# Minibinder designs against the regulator of nucleoside diphosphate kinase

The starting design was a 75-residue helical minibinder with no confidently modelled position on its target, the regulator of nucleoside diphosphate kinase from Alphaproteobacteria. All structures and binding effects here are computed, and only experiments could confirm them.

Target sequence: MAPEKKIRRKPSITVTRSDHERLSRLAEAHTQRDPEVSGELLTELDRARIVKDGKIGADVVCMGSTLRFTSDLGDDRTVTLVFPGEADIASGNVSVLTPIGAALIGLSAGQSIDWSARDGRVHRLTVERVEAPAPGAEPAAKRVLG

Starting binder: QSAARREFLEFYGYTPDEVRRDAEKFWASLSEAERRYLERDAGVRIDADDPYEALYLMLRGIERYRAEEAARRRQ

This is the structural model for those sequences.
């Protein structure tokens, strides 16, 4: 039984066609292990705006984006949104199949979402900045002339 | 401590088991130099009875270590 918190209208998220397909398959495959997060992700994907690959705005959080977000508790953090196999709290790689990852996917810089913590309090998260991977520019593996 | 617990449990929505698993995985992924720094300078006790604090201290300490290394290379 889902918790009966007041429904807050999250704006429709924007995702690329390839991410929509990959995230749908991921969420469907995890409905038994992570039913609440998977269900929320599928709900958001069902109402998402789908754009062509490569046509998503640079300020939209998508798979692989690095983003800075703040909270009403004064948090200010930078994380990278990844698929579960790449998750690593220590590297700042947050899986999309976590409560915070599912809350952030598809938002744009400047948008906020209310998020319910385990203690029942509602927190506001705001996406402040999104860094898309630079198209056609690959970071050098070791690369700094110093 | 209370700040570390709030960060992982309340803010990120992680469970205690996820925090413990990630702390162990992160520790195993570090270089020997990084582990030594964390034990000596950040006070990390990897087998501590509070995985929230262990992971929190590791994350803070490794940021500091890597910032110091980057600054040294700019010299």
């Amino acid at each position: 039984m889902a918790p009966e918190k007041k429904i807050r209208r999250k704006p429709s998220i924007t995702v690329t066609r390839s991410d929509h397909e990959r995230l749908s398959r991921l969420a469907e495959a995890h409905t038994q292990r992570d039913p609440e997060v998977s269900g929320e992700l599928l709900t958001e994907l069902d109402r998402a705006r789908i754009v062509k690959d490569g046509k998503i705005g640079a300020d939209v959080v998508c798979m692989g984006s690095t983003l800075r977000f703040t909270s009403d508790l004064g948090d200010d953090r930078t994380v990278t949104l990844v698929f579960p196999g790449e998750a690593d709290i220590a590297s700042g790689n947050v899986s999309v199949l976590t409560p915070i990852g599912a809350a952030l996917i598809g938002l744009s810089a400047g948008q906020s979402i209310d998020w319910s913590a385990r203690d029942g309090r509602v927190h506001r998260l705001t996406v402040e900045r999104v860094e898309a991977p630079a198209p056609g520019a690959e970071p050098a593996a070791k690369r700094v002339l110093g | 401590q209370s700040a570390a617990r709030r960060e992982f449990l309340e803010f990120y929505g992680y469970t205690p088991d996820e925090v413990r698993r990630d702390a162990e995985k992160f520790w195993a992924s570090l270089s020997e130099a990084e582990r030594r720094y964390l034990e000596r300078d950040a006070g990390v006790r990897i087998d501590a009875d509070d995985p929230y604090e262990a992971l929190y201290l590791m994350l803070r300490g490794i940021e500091r270590y890597r910032a110091e290394e980057a600054a040294r290379r700019r010299q």

Each design edited the best binder so far, called the baseline, and was compared with it.

## Tyr14 to Ile and Asp22 to Gln

This pair was predicted to bind better and became the baseline. A defined pose emerged, with the binder's loop residue Ile14 against target Ile89. Gln22, in helix 2, packed on target Asp88 and Ile89 and hydrogen-bonded to the Ile89 backbone. A neutral amide plausibly suited the neighbourhood of Asp88 better than another acid, though neither edit was tested alone.

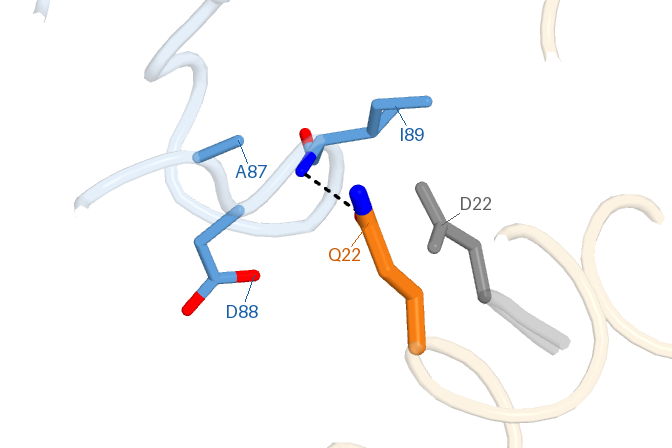
Asp22 to Gln near target Ala87, Asp88 and Ile89, with the old side chain gray, the new one orange and target residues blue. These views use one predicted model apiece and draw its polar contacts as dashes; the text goes by what most predictions agree on, which may be fewer bonds.

## Phe11 to Asp and Tyr12 to Val

Predicted binding was weaker, and the pose became uncertain. From helix 1, Phe11 had packed against target Asp75, Arg77, Ile100 and Trp115. Tyr12 had hydrogen-bonded to target Arg77 and covered Ile89, Val94 and Ile100. A small acid and a short branched side chain probably could not replace those rings.

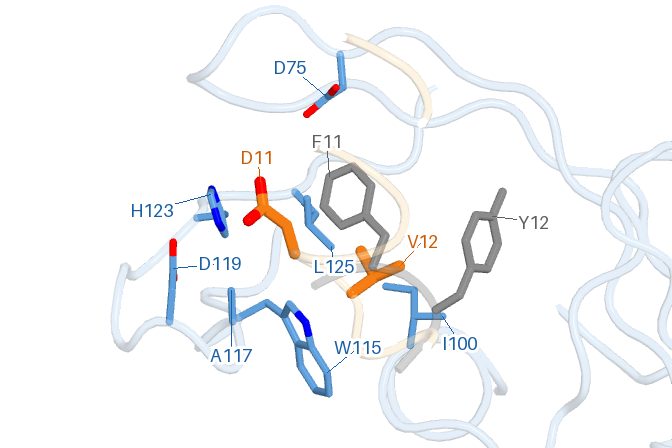
Phe11 to Asp and Tyr12 to Val, with target Asp75, Ile100, Trp115 and His123.

## Ile14 to Thr and Arg21 to Val

These edits were expected to hurt considerably, and left no reliable pose. Ile14 had rested on target Ile89, whereas Arg21 had no lasting partner. Smaller, more polar threonine may have weakened that hydrophobic contact, but valine could also have destabilized helix 2.

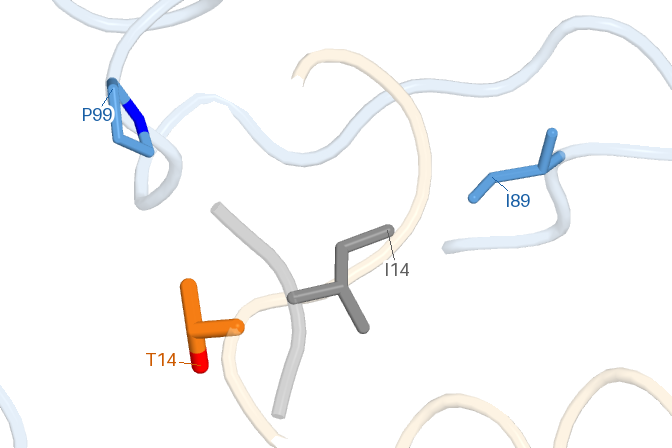
Ile14 to Thr, overlaid on the earlier pose, with target Ile89 and Pro99.

## Phe11 to Val and Tyr12 to Ala

This design was predicted to bind worse. With both rings gone from the surface around target Ile100, it again had no convincing placement. No charge had been introduced this time, suggesting that lost aromatic bulk was enough.

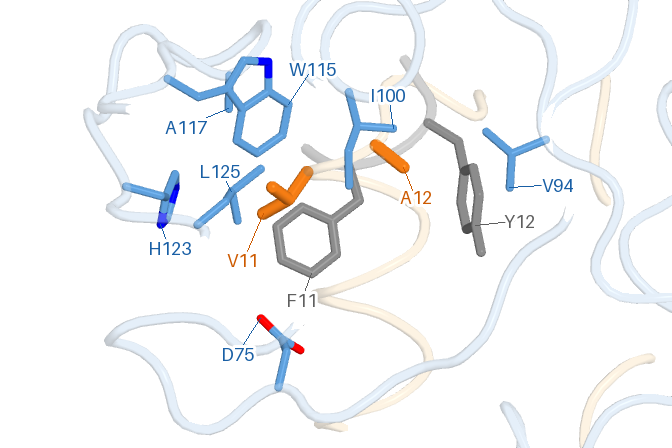
Phe11 to Val and Tyr12 to Ala, with target Val94, Ile100 and Trp115.

## Leu9 to Glu

The edit was expected to enhance affinity and was carried forward. Leu9 had only grazed target Arg118, and Glu9 only grazed Pro99. The gains lay elsewhere: binder Glu7 hydrogen-bonded to the target's Gly146 backbone, and Tyr12 packed on target Val144. Removing a largely unused hydrophobic side chain may have helped helix 1 settle.

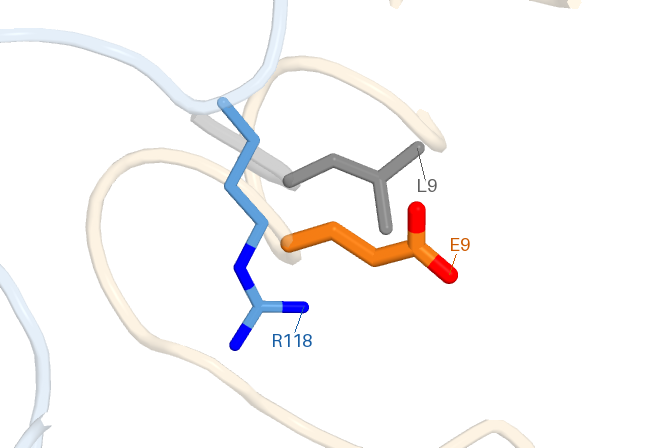
Leu9 to Glu beside target Arg118.

## Arg6 to Tyr

Predicted binding weakened. Arg6 had brushed target Asp119, while tyrosine brushed Trp115 and Ala117 in a shifted pose. Binder Phe11 and Tyr12 gained packing, but Glu7 lost its bond to target Gly146 and Phe8 left target Leu145. Loosening the hold on the target's C-terminal tail apparently outweighed the gains.

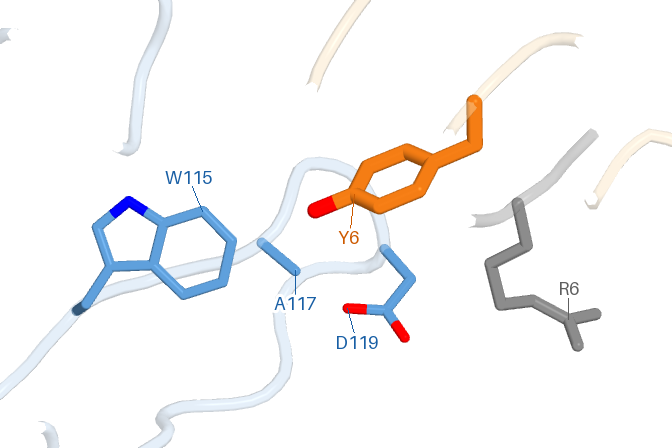
Arg6 to Tyr, with target Trp115, Ala117 and Asp119.

## Arg60 to Leu and Glu63 to Tyr

This helix 4 pair was expected to reduce affinity sharply. Both new side chains packed on target Leu145, but Arg60's hydrogen bond to the target's Gly146 backbone and Glu63's salt bridge with target Arg143 disappeared. Binder Glu7 also let go of Gly146. The tail seemed to need polar partners as well as hydrophobic cover.

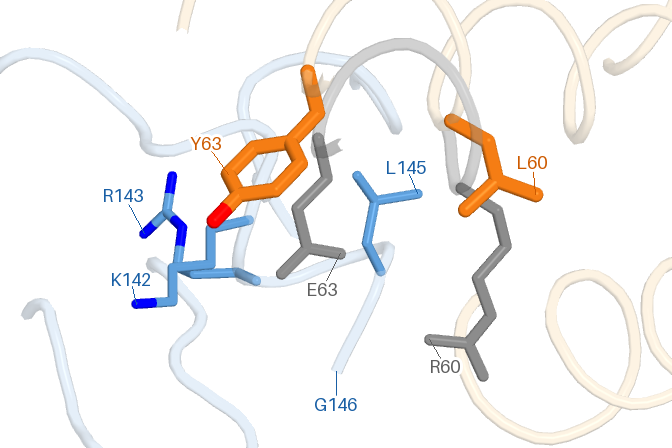
Arg60 to Leu and Glu63 to Tyr, with target Arg143, Leu145 and Gly146.

## Glu9 to Phe and Leu55 to Thr

The design was predicted to bind much worse. Phe9 traded a faint contact with target Pro99 for one with Ile89, while Thr55 lost leucine's light touch on Ile89. The binder moved, separating its Glu7 from target Arg77 and Gly146 and its Phe8 from target Leu145. Either edit could have caused the movement.

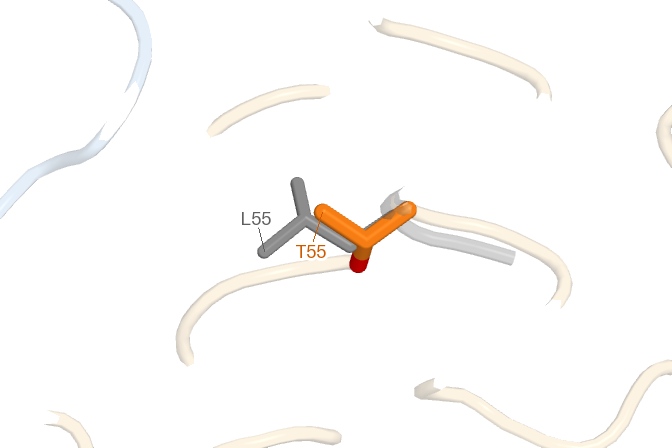
Leu55 to Thr, with the old binder overlaid on the new pose and no target residue near enough to draw.

## Arg6 to Tyr and Glu10 to Ile

Predicted binding was much stronger, making this the baseline. Glu10 had packed on target Ala117, close to the like charge of Asp119. Ile10 packed on Asp119 and formed a backbone-to-backbone hydrogen bond with target Arg118, while Tyr6 only skimmed target Asp119 and His123. Binder Phe11 gave up a backbone bond to target Ile100.

Since Tyr6 alone had been unfavourable, Ile10 made the difference in this pairing, plausibly by removing repulsion and letting the backbones approach. Ile10 without Tyr6 was not tested.

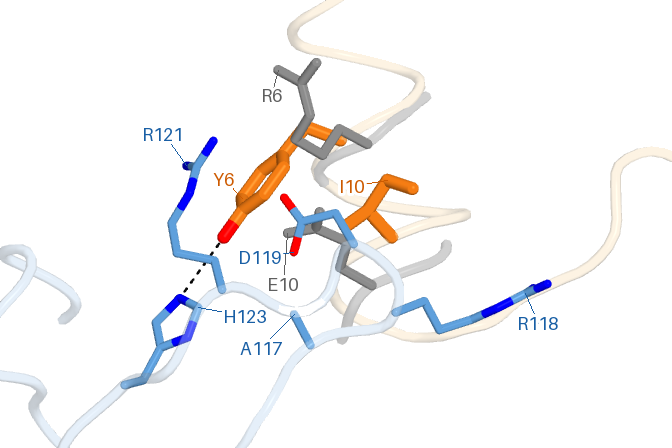
Arg6 to Tyr and Glu10 to Ile, with target Arg118, Asp119 and His123.

## Glu7 to Gln and Gln22 to Asn

These conservative edits were expected to hurt badly. Glu7 had formed a salt bridge with target Arg77 while contacting Leu145 and Gly146, but neutral Gln7 hydrogen-bonded to Asp75 instead. Shorter Asn22 touched target Ile89 without bonding to its backbone. The pose shifted, and binder Ile10 lost its contacts. Both charge and reach may have mattered.

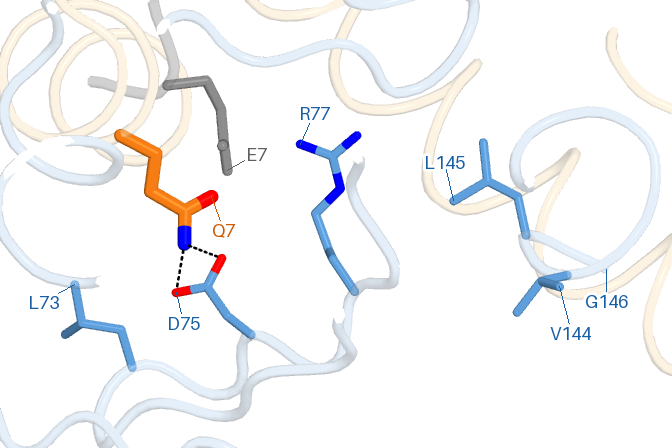
Glu7 to Gln, with target Asp75, Arg77, Leu145 and Gly146.

## Glu18 to His and Arg21 to Lys

This helix 2 design was predicted to bind worse. Neither residue at position 18 engaged the target steadily, and Lys21 lost only arginine's marginal contact with target Ala87. Farther away, binder Ile10 lost its bond to target Arg118 and Phe11 left target Asp75. The local contacts did not explain why.

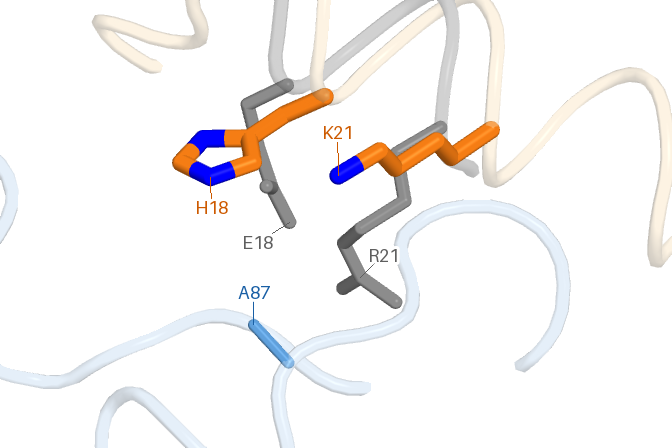
Glu18 to His and Arg21 to Lys, with target Ala87.

## Glu7 to Phe and Phe11 to Trp

Predicted binding was far weaker. Phe7 hardly reached target Asp75 and Arg77, forfeiting the salt bridge and tail contacts. Trp11 kept target Ile100 and Trp115 and reached Leu125, but lost Phe69, Asp75, Arg77 and His123 as the pose changed. The larger ring may have fitted poorly, although losing Glu7 could have been sufficient.

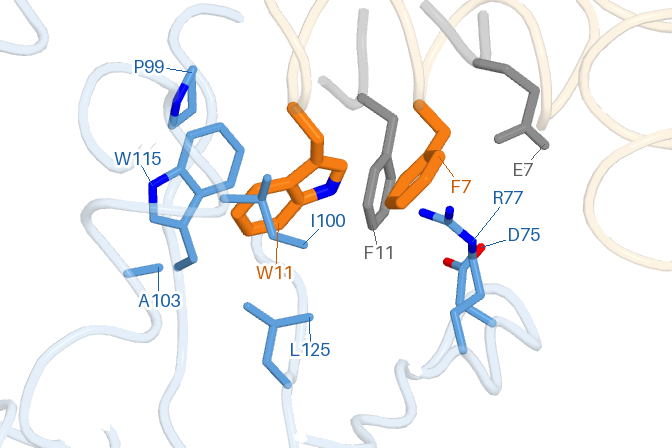
Glu7 to Phe and Phe11 to Trp, with target Arg77, Ile100, Trp115 and Leu125.

## Ile10 to Arg and Lys25 to Val

The pair was expected to reduce affinity. Arg10 kept the backbone bond to target Arg118, but packed on that residue rather than pairing with Asp119. Val25 abandoned lysine's salt bridge with target Asp88. The broken bridge, or the meeting of two arginines, could explain the loss.

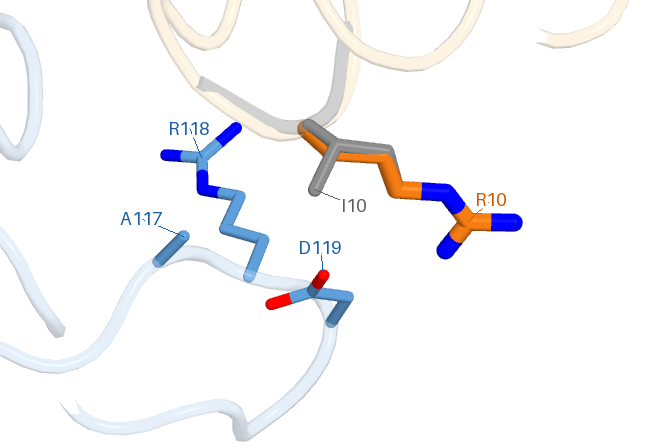
Ile10 to Arg, with target Ala117, Arg118 and Asp119.

## Glu7 to Lys and Phe26 to Leu

This design was predicted to bind far worse. Leu26 preserved phenylalanine's contact with target Ala90. Lys7, however, left target Arg77 and the tail for a salt bridge with Asp75. In the altered pose, binder Phe8 and Ile10 lost packing, suggesting that the new bridge held helix 1 in a poorer position.

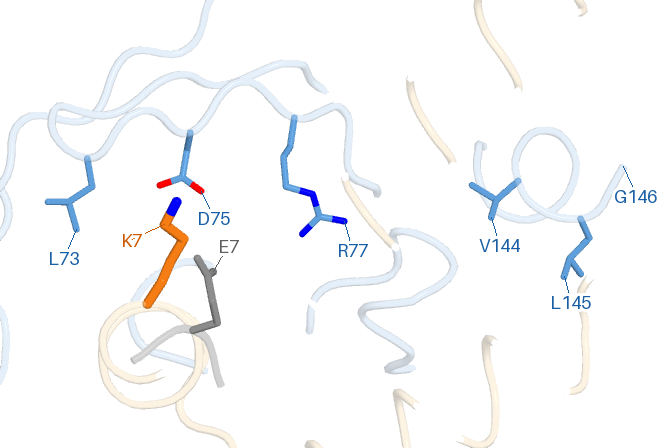
Glu7 to Lys, with target Leu73, Asp75, Arg77 and Gly146.

## Glu18 to Arg

The charge reversal was expected to hurt. Neither side chain had a consistent target contact, yet binder Ile10 again lost its bond to target Arg118, while Tyr6 and Ile14 gained packing. The effect was presumably indirect, and the contacts left its cause unclear.

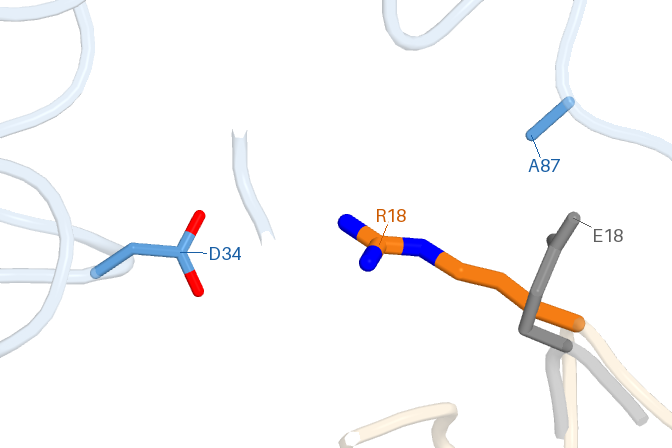
Glu18 to Arg, with target Asp34 and Ala87.

## Glu9 to Ala

Predicted binding was essentially unchanged, so the baseline kept Glu9. Both side chains merely brushed target Arg118. The earlier benefit may therefore have come more from removing leucine than from adding a charge.

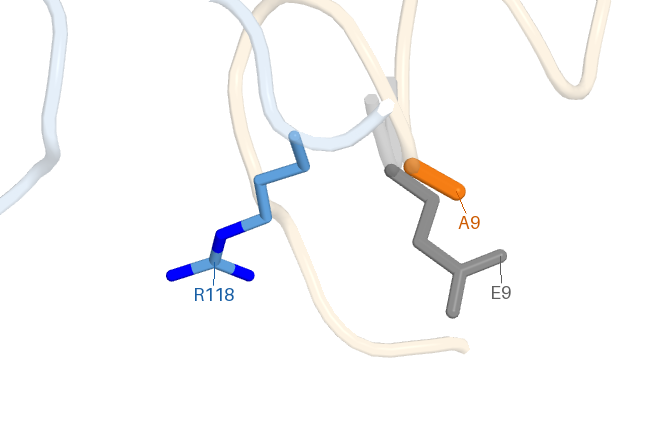
Glu9 to Ala beside target Arg118.

## Phe11 to Leu

This single edit was expected to reduce affinity greatly. Leucine kept target Arg77, Ile100 and Trp115 and gained a backbone bond to Ile100, but missed Phe69, Asp75 and His123. Binder Glu7 and Phe8 also lost their tail contacts. Hydrophobicity alone seemed insufficient without phenylalanine's broad, flat ring.

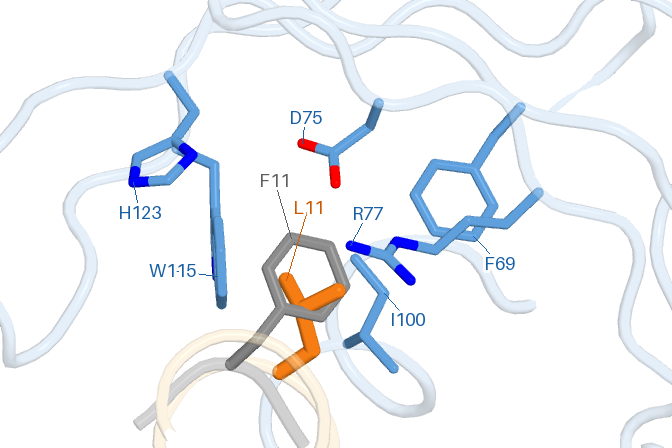
Phe11 to Leu, with target Phe69, Ile100, Trp115 and His123.

## Leu55 to Gln and Leu59 to Val

Predicted binding was much weaker, with no dependable pose. Leu55 had packed on target Ile89, and Leu59 on target Ala90 and Leu145. A polar replacement and a shorter one probably undermined this hydrophobic face of helix 4, and perhaps the binder's own fold.

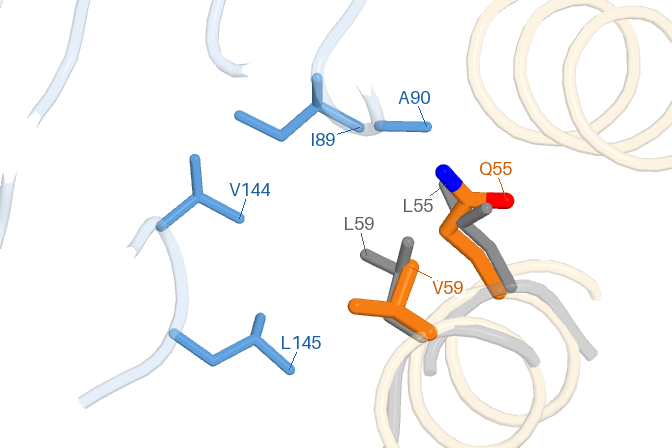
Leu55 to Gln and Leu59 to Val, overlaid on the earlier pose, with target Ile89, Ala90 and Leu145.

## Ile10 to Gln and Phe11 to Met

Together these were expected to hurt substantially. Gln10 hydrogen-bonded to the target's Arg118 backbone but no longer packed on Asp119. Met11 retained much of phenylalanine's packing, yet missed target Asp75 and His123. Binder Phe8 and Arg60 also lost tail contacts. The pattern resembled that of Leu11, though Gln10 may have contributed.

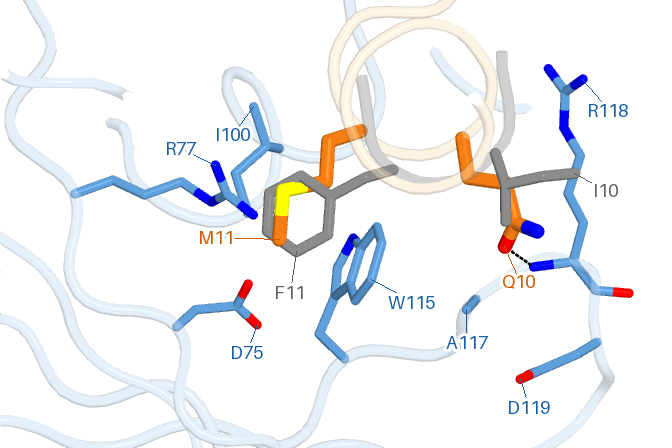
Ile10 to Gln and Phe11 to Met, with target Ile100, Trp115, Arg118 and Asp119.

## The overall best design

The best design carried Arg6 to Tyr, Leu9 to Glu, Glu10 to Ile, Tyr14 to Ile and Asp22 to Gln. It was predicted to bind far better than the start, through a confidently modelled interface.

Final binder: QSAARYEFEIFYGITPDEVRRQAEKFWASLSEAERRYLERDAGVRIDADDPYEALYLMLRGIERYRAEEAARRRQ

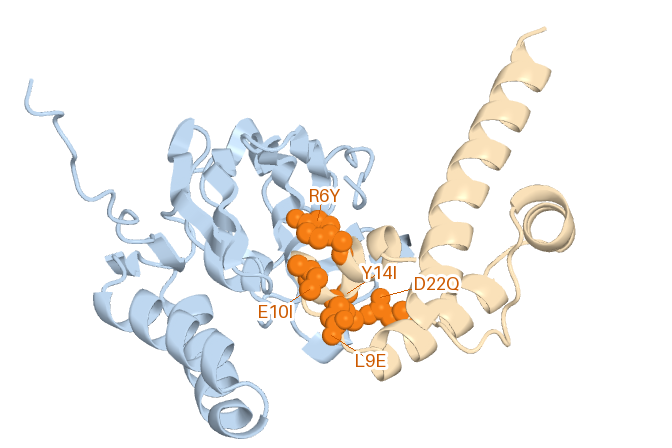
The final complex, with the target pale blue, the binder pale orange and side chains that differ from the start as orange spheres.

## What this target wants from a binder

The predictions favoured an aromatic centre on helix 1, with Phe11 against target Phe69, Ile100, Trp115 and His123, and Tyr12 covering target Ile89, Val94 and Val144 while hydrogen-bonding to Arg77. Alongside, they favoured an acid at binder position 7, linking target Arg77 to the tail, and a nonpolar isoleucine at position 10, facing target Asp119. Position 9 accepted glutamate or alanine.

In the best model, binder Phe8, Tyr56, Leu59 and Arg60 surrounded target Leu145, with Arg60 also bonding to Gly146. The target's Asp88 to Ala90 stretch was met by the binder's polar Gln22, positive Lys25 and hydrophobic Phe26, Leu55 and Leu59. Much of the evidence came from paired edits, so individual contributions remained uncertain.

The predictions argued against replacing Phe11, neutralizing or reversing Glu7, pairing Tyr6 with an acid at position 10, or making Glu18 basic. They also disfavoured trading helix 4's leucines for polar or shorter residues, or its charged tail contacts for hydrophobic ones. New contacts generally failed to compensate when the binder loosened its hold on the target's tail.